# Fitting a nanobody loop to a TcaA NTF2-like domain

How can one loop satisfy a surface that mixes oily side chains with charged ones? Burying hydrocarbon is favorable, but buried polar groups need hydrogen-bond partners. That is the problem posed by this TcaA NTF2-like domain-containing protein from Bacillaceae.

Target: MKIKNWAIVFLLSTLVLTGCGDDIGELSDVSEQEVEDVSLFIKEYKEQLVDAVNGGRFNDVEPYLVANTTFYHLVRRYVSDLQNNKRLTLVEQTVLDVKINEHNEYYAHVNEIEETEDKFGQIETIPLDISYVLLPYQDSYRIVTIIKNEQ

Starting nanobody: QVQLQESGGGLVQAGGSLTLSCAVSGLTFSRYDYGWFRQAPGKEREFVAAIESSGGSTYYTDSVKGRFTISRDNAKNTVFLQMNSLKPEDTAVYYCAAGDARIVFPVRYPAAYEYWGQGTQVTVSS

In silico complex, binder last:
Amino acid sequence: MKIKNWAIVFLLSTLVLTGCGDDIGELSDVSEQEVEDVSLFIKEYKEQLVDAVNGGRFNDVEPYLVANTTFYHLVRRYVSDLQNNKRLTLVEQTVLDVKINEHNEYYAHVNEIEETEDKFGQIETIPLDISYVLLPYQDSYRIVTIIKNEQ
Amino acid sequence: QVQLQESGGGLVQAGGSLTLSCAVSGLTFSRYDYGWFRQAPGKEREFVAAIESSGGSTYYTDSVKGRFTISRDNAKNTVFLQMNSLKPEDTAVYYCAAGDARIVFPVRYPAAYEYWGQGTQVTVSS
Repeated sequence: MKIKNWAIVFLLSTLVLTGCGDDIGELSDVSEQEVEDVSLFIKEYKEQLVDAVNGGRFNDVEPYLVANTTFYHLVRRYVSDLQNNKRLTLVEQTVLDVKINEHNEYYAHVNEIEETEDKFGQIETIPLDISYVLLPYQDSYRIVTIIKNEQ
Repeated sequence: QVQLQESGGGLVQAGGSLTLSCAVSGLTFSRYDYGWFRQAPGKEREFVAAIESSGGSTYYTDSVKGRFTISRDNAKNTVFLQMNSLKPEDTAVYYCAAGDARIVFPVRYPAAYEYWGQGTQVTVSS
């Protein structure tokens, strides 16, 4: 069921873009420039997040997030919980693809490897297969959420 | 309205056992990961155990491995923590937590969890 078009006028009960829609929608390719721009944004976000955990401030992460979402509050808690208890290192970050849906949301598929080190020097390695969900904002982006793939 | 209600805490002698329960309402139980955290007076809240929604994988902090077992009953919308061979250092308030299984943070971190119970006191006397 999908729609979008004509003419019509169609009145019926008229469409638009309803049906009580799909969460993710149909994904399309983006330009090479958009892949580069999204990849840079994600890299900068992770740099700010790592810095915030390692003695910086959540305020420097905040501009990368859509404010007051569930994810925004979880990131704030994540920084607070790890700060002074763990050091965070981003070992690897690879953007595999970037797509866009019909709702103007960007989906970036990313593999990351993080490490945390506790106060005793013990290291945990955390591999992540995730998707960043972004909205455009001015000449940049904001993160709506980050989700695990294969849930 | 989402509610997580812990029960089953109390006073027990060292070496004894308790079963904690967490009754969950207001969400689709099977879509969530669940965790137990504990906090002793003057200490930070620490991870105890977690169970994932998919596959049922379980995780434990080292100090409770072999003694504690987390489980979930989808028919009763309830999460359990079976605590055996209890020690005085297990004395704490125990909190149940629920987080959507798609949340990116590891289940041993509080940031993986959107909803938290009020806590139940467990006291282990020597």

Numbering is sequential along each chain, not by antibody convention. The binder's CDR3 loop spans a target helix and neighboring strands, with its Phe105 against the target's Phe71, Leu74, Val75 and Tyr78. All structures and binding effects are computed, not measured, and may be mistaken.

Each mutant is compared with the parent sequence, the best design so far.

## I103N + P110S + A112G

Is binding lost with I103N + P110S + A112G?

Prediction: No, it is gained, and this mutant becomes the parent sequence. Pro110 only rests against the target's Asp81, whereas serine hydrogen-bonds to it and adds backbone bonds with Asp81 and Arg77. Binder Ala111 also gains a backbone bond to Asp81. These bonds may outweigh Asn103's looser contact with the target's Leu74, though no swap is isolated. Position 112 makes no lasting contact.

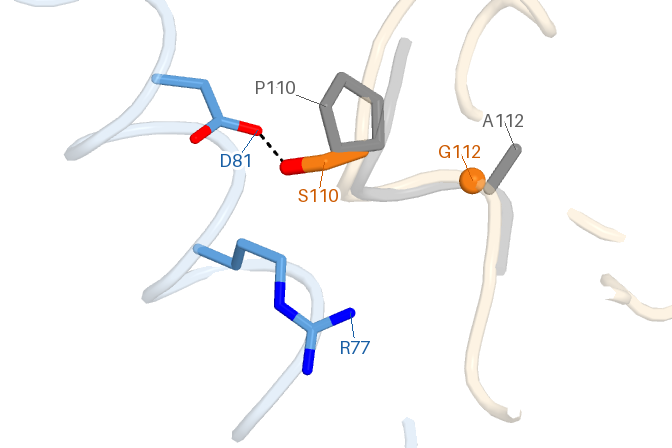
P110S and A112G beside Arg77 and Asp81, with old side chains gray, new ones orange and target residues blue. Only one of the repeated predictions is pictured each time, with dashes for its possible hydrogen bonds; the text follows the consensus of the predictions, so the two can differ.

## R108G + S110G

How does R108G + S110G alter the interaction?

Prediction: It is greatly diminished, with no reliable binding geometry. Glycines cannot supply Arg108's salt bridge to the target's Glu124 or Ser110's hydroxyl, and may loosen the loop.

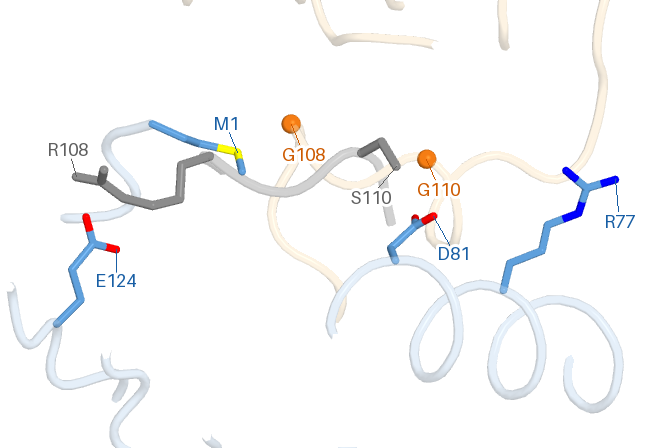
R108G and S110G with target Arg77, Asp81 and Glu124.

## R102M + V104I + Y109F

How would binding shift with R102M + V104I + Y109F?

Prediction: It would likely weaken sharply, and the binder's placement is uncertain. Val104 nestles among the target's Ile130, Ile146 and Ile147, where isoleucine may crowd. Arg102's charge and Tyr109's hydroxyl also disappear, so the cause is unresolved.

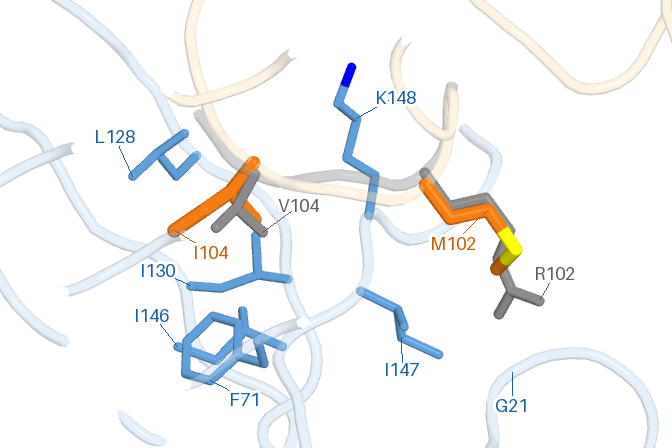
R102M and V104I with target Ile130, Ile146, Ile147 and Lys148.

## A101S + R108Y

Is binding preserved, improved or reduced following A101S + R108Y?

Prediction: Improved, and both swaps carry forward. Tyr108 replaces the salt bridge to the target's Glu124 with a hydrogen bond and packing, while position 101 goes from grazing the target's Lys148 to a backbone bond with it. These gains apparently offset lost backbone bonds to the target's Asp81.

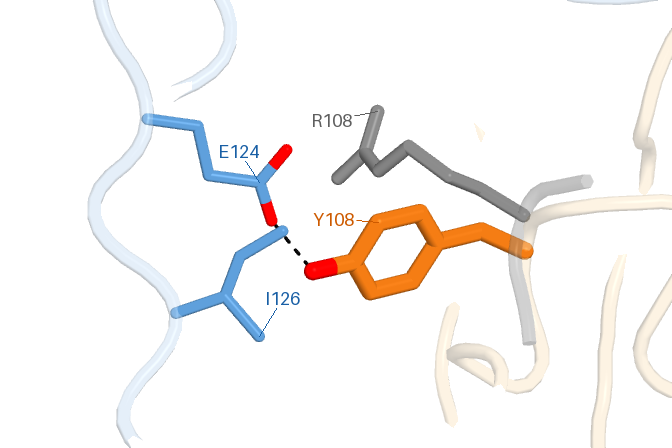
R108Y with target Glu124 and Ile126.

## R102Q + N103Q

What is the net effect of R102Q + N103Q?

Prediction: A net loss in binding. Gln102 keeps arginine's packing on the target's Ile147 and backbone bond with Lys148, while position 103 remains peripheral. The contacts do not explain the decline.

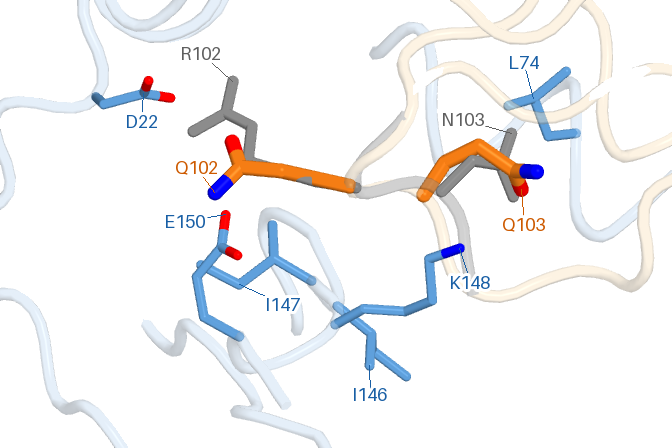
R102Q and N103Q with target Leu74, Ile146, Ile147 and Lys148.

## N103S + V104N

Does N103S + V104N make the nanobody bind better?

Prediction: No, it binds far worse, without a dependable pose. Asn103 has little contact to lose, so the likelier cause is a polar amide replacing Val104 among the target's isoleucines.

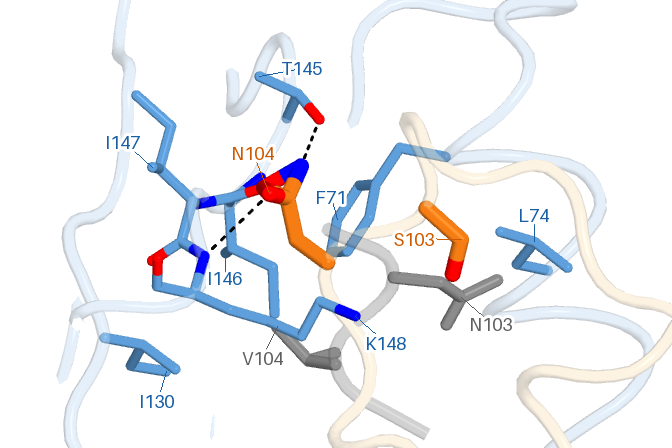
N103S and V104N with target Leu74, Ile130, Ile146 and Ile147.

## D33N + Y34F

Is binding lost with D33N + Y34F?

Prediction: No, it is gained, and the parent sequence takes both swaps. Neither CDR1 position steadily touches the target, before or after. Yet binder Ser110 and Ala111 regain their backbone bonds to the target's Asp81, suggesting an indirect effect on CDR3.

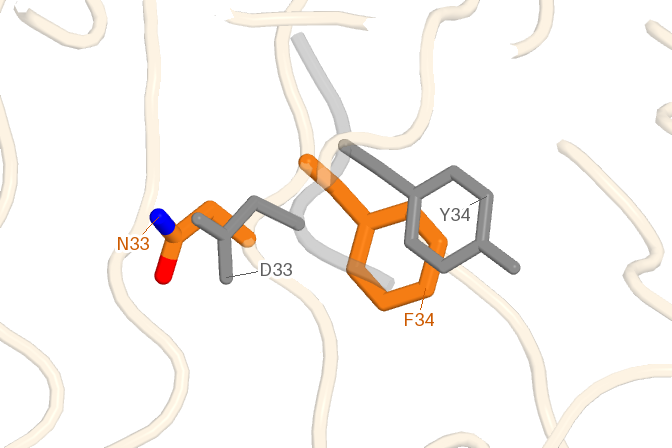
D33N and Y34F, with no target residue close enough to draw.

## N103I + A111S

How does N103I + A111S alter the interaction?

Prediction: It is greatly diminished. Ser111 keeps alanine's contacts and Ile103 lies against the target's Leu74, but the binder shifts. Its Ser110 loses the target's Arg77, and its Glu114 loses Leu74. One added hydrophobic contact apparently cannot compensate.

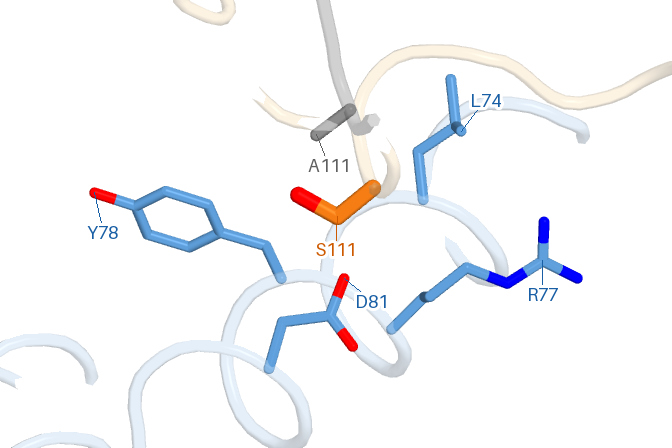
A111S with target Leu74, Arg77, Tyr78 and Asp81.

## Y109K + E114W

How would binding shift with Y109K + E114W?

Prediction: It would likely fall steeply, with no trustworthy pose. Lysine replaces a ring lying on the target's Tyr78 and Leu82 with a flexible, charged chain. Tryptophan may overfill Glu114's place beside the target's Thr70 and Leu74.

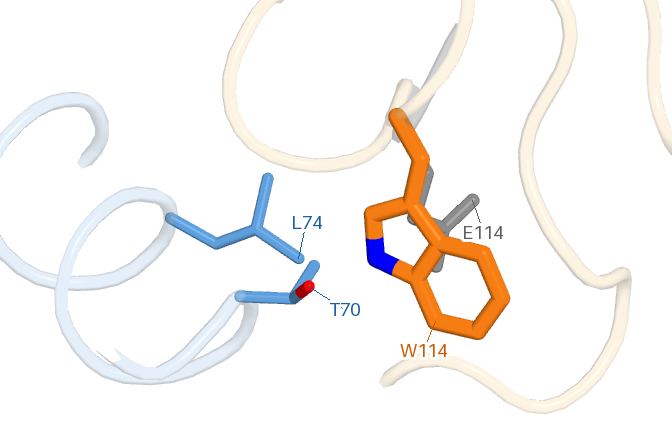
E114W, overlaid on the parent's pose, with target Thr70 and Leu74.

## S101N + P106F

Is binding preserved, improved or reduced following S101N + P106F?

Prediction: Greatly reduced, with the docking uncertain. Ser101 now only brushes the target's Lys148, and Pro106 its Tyr78 and Ile126. Losing proline's rigidity or adding bulk may disturb the loop.

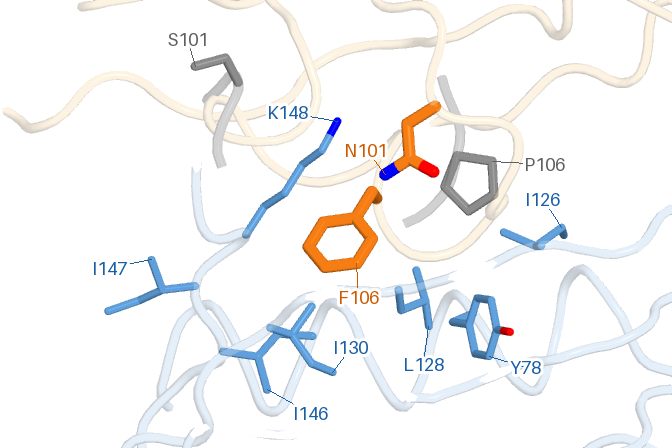
S101N and P106F with target Tyr78, Ile126 and Lys148.

## R102D + V104A

What is the net effect of R102D + V104A?

Prediction: A large net loss in binding. Asp102 keeps the backbone bond with the target's Lys148, but both shortened side chains lose contact with its Ile147. Thinner packing is a plausible cause, as is the reversed charge.

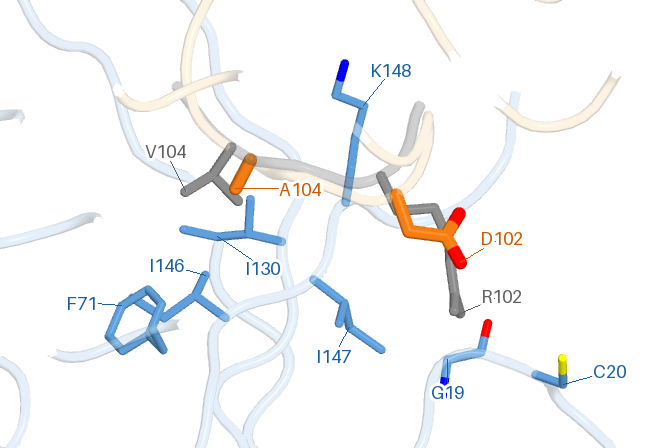
R102D and V104A with target Ile146, Ile147 and Lys148.

## F105Y + S110R + A111G

Does F105Y + S110R + A111G make the nanobody bind better?

Prediction: No, it binds far worse, and no convincing pose emerges. Tyrosine brings a hydroxyl to Phe105's hydrophobic seat, arginine replaces the serine bonded to the target's Asp81, and glycine removes Ala111's methyl beside the target's Arg77 and Tyr78. Any could contribute.

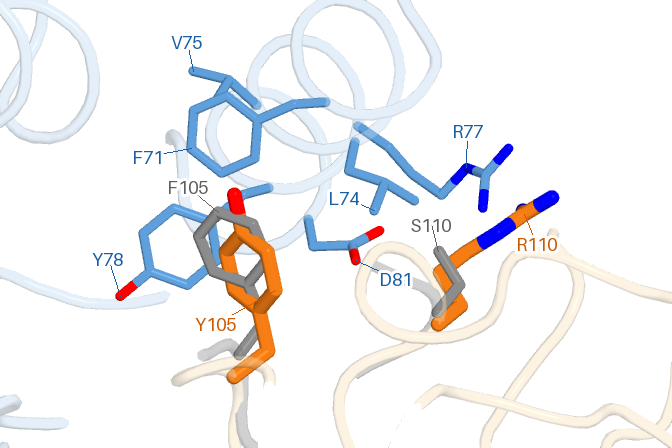
F105Y and S110R, overlaid on the parent's pose, with target Phe71, Tyr78, Arg77 and Asp81.

## R31N + N103K + A111W

Is binding lost with R31N + N103K + A111W?

Prediction: Yes, it declines sharply, leaving the placement uncertain. Asn31 cannot form Arg31's salt bridge to the target's Asp22. Lys103 adds charge near the target's Lys148, and tryptophan probably crowds the helix where Ala111 fits.

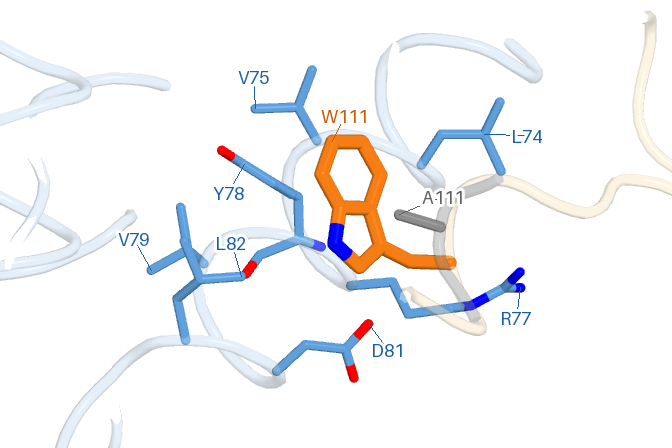
A111W, overlaid on the parent's pose, with target Arg77, Tyr78 and Asp81.

## S101A + N103I + S110L

How does S101A + N103I + S110L alter the interaction?

Prediction: It is greatly diminished, without a settled pose. Two swaps restore starting residues, which casts suspicion on Leu110: it is bulkier than serine, and its side chain cannot hydrogen-bond to the target's Asp81.

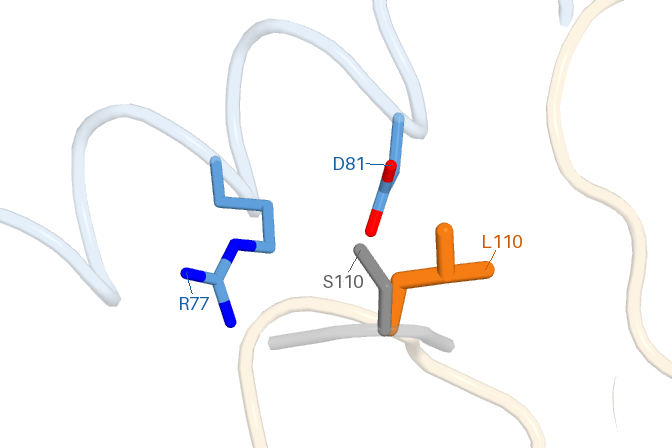
S110L, overlaid on the parent's pose, with target Arg77 and Asp81.

## F105I + Y113D

How would binding shift with F105I + Y113D?

Prediction: It would likely weaken greatly, with the geometry in doubt. Isoleucine may underfill Phe105's seat on the target helix. Tyr113 bonds to the target's Arg77 through the backbone, so its ring may matter for loop shape.

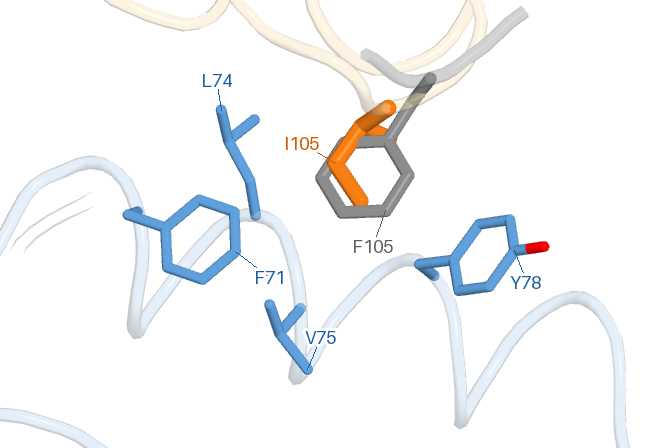
F105I with target Phe71, Leu74, Val75 and Tyr78.

## What this target wants

The best design combines D33N + Y34F + A101S + I103N + R108Y + P110S + A112G. It is predicted to bind far better than the start, with a confidently modelled interface.

Final nanobody: QVQLQESGGGLVQAGGSLTLSCAVSGLTFSRYNFGWFRQAPGKEREFVAAIESSGGSTYYTDSVKGRFTISRDNAKNTVFLQMNSLKPEDTAVYYCAAGDSRNVFPVYYSAGYEYWGQGTQVTVSS

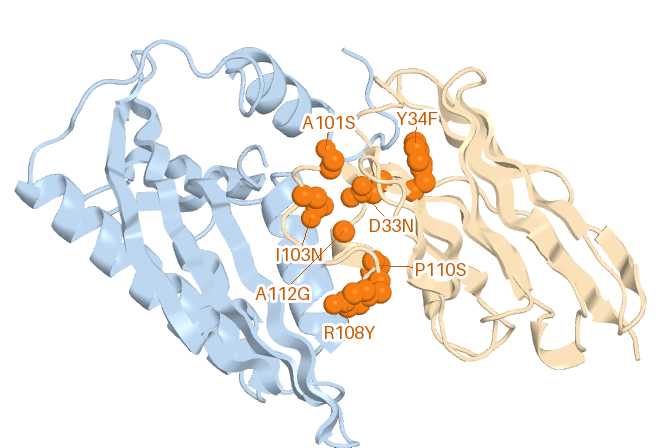
The final complex, target pale blue and binder pale orange, with changed side chains as orange spheres.

The predictions favor a hydrophobic center: binder Phe105 and Tyr109 on the target helix, and Val104 on the strand isoleucines. Around it, they favor small Ser110 and Ala111 against the target's Arg77 and Asp81, Tyr108 bonding to its Glu124, Arg102 along its Ile147 and Lys148, and Arg31 pairing with its Asp22. Binder Tyr113 and Glu114 add further helix contacts.

They disfavor bulk at binder positions 110 and 111, polarity or resizing at 104 and 105, and loss of Pro106. Because every mutant combines swaps, these single-position preferences remain inferences.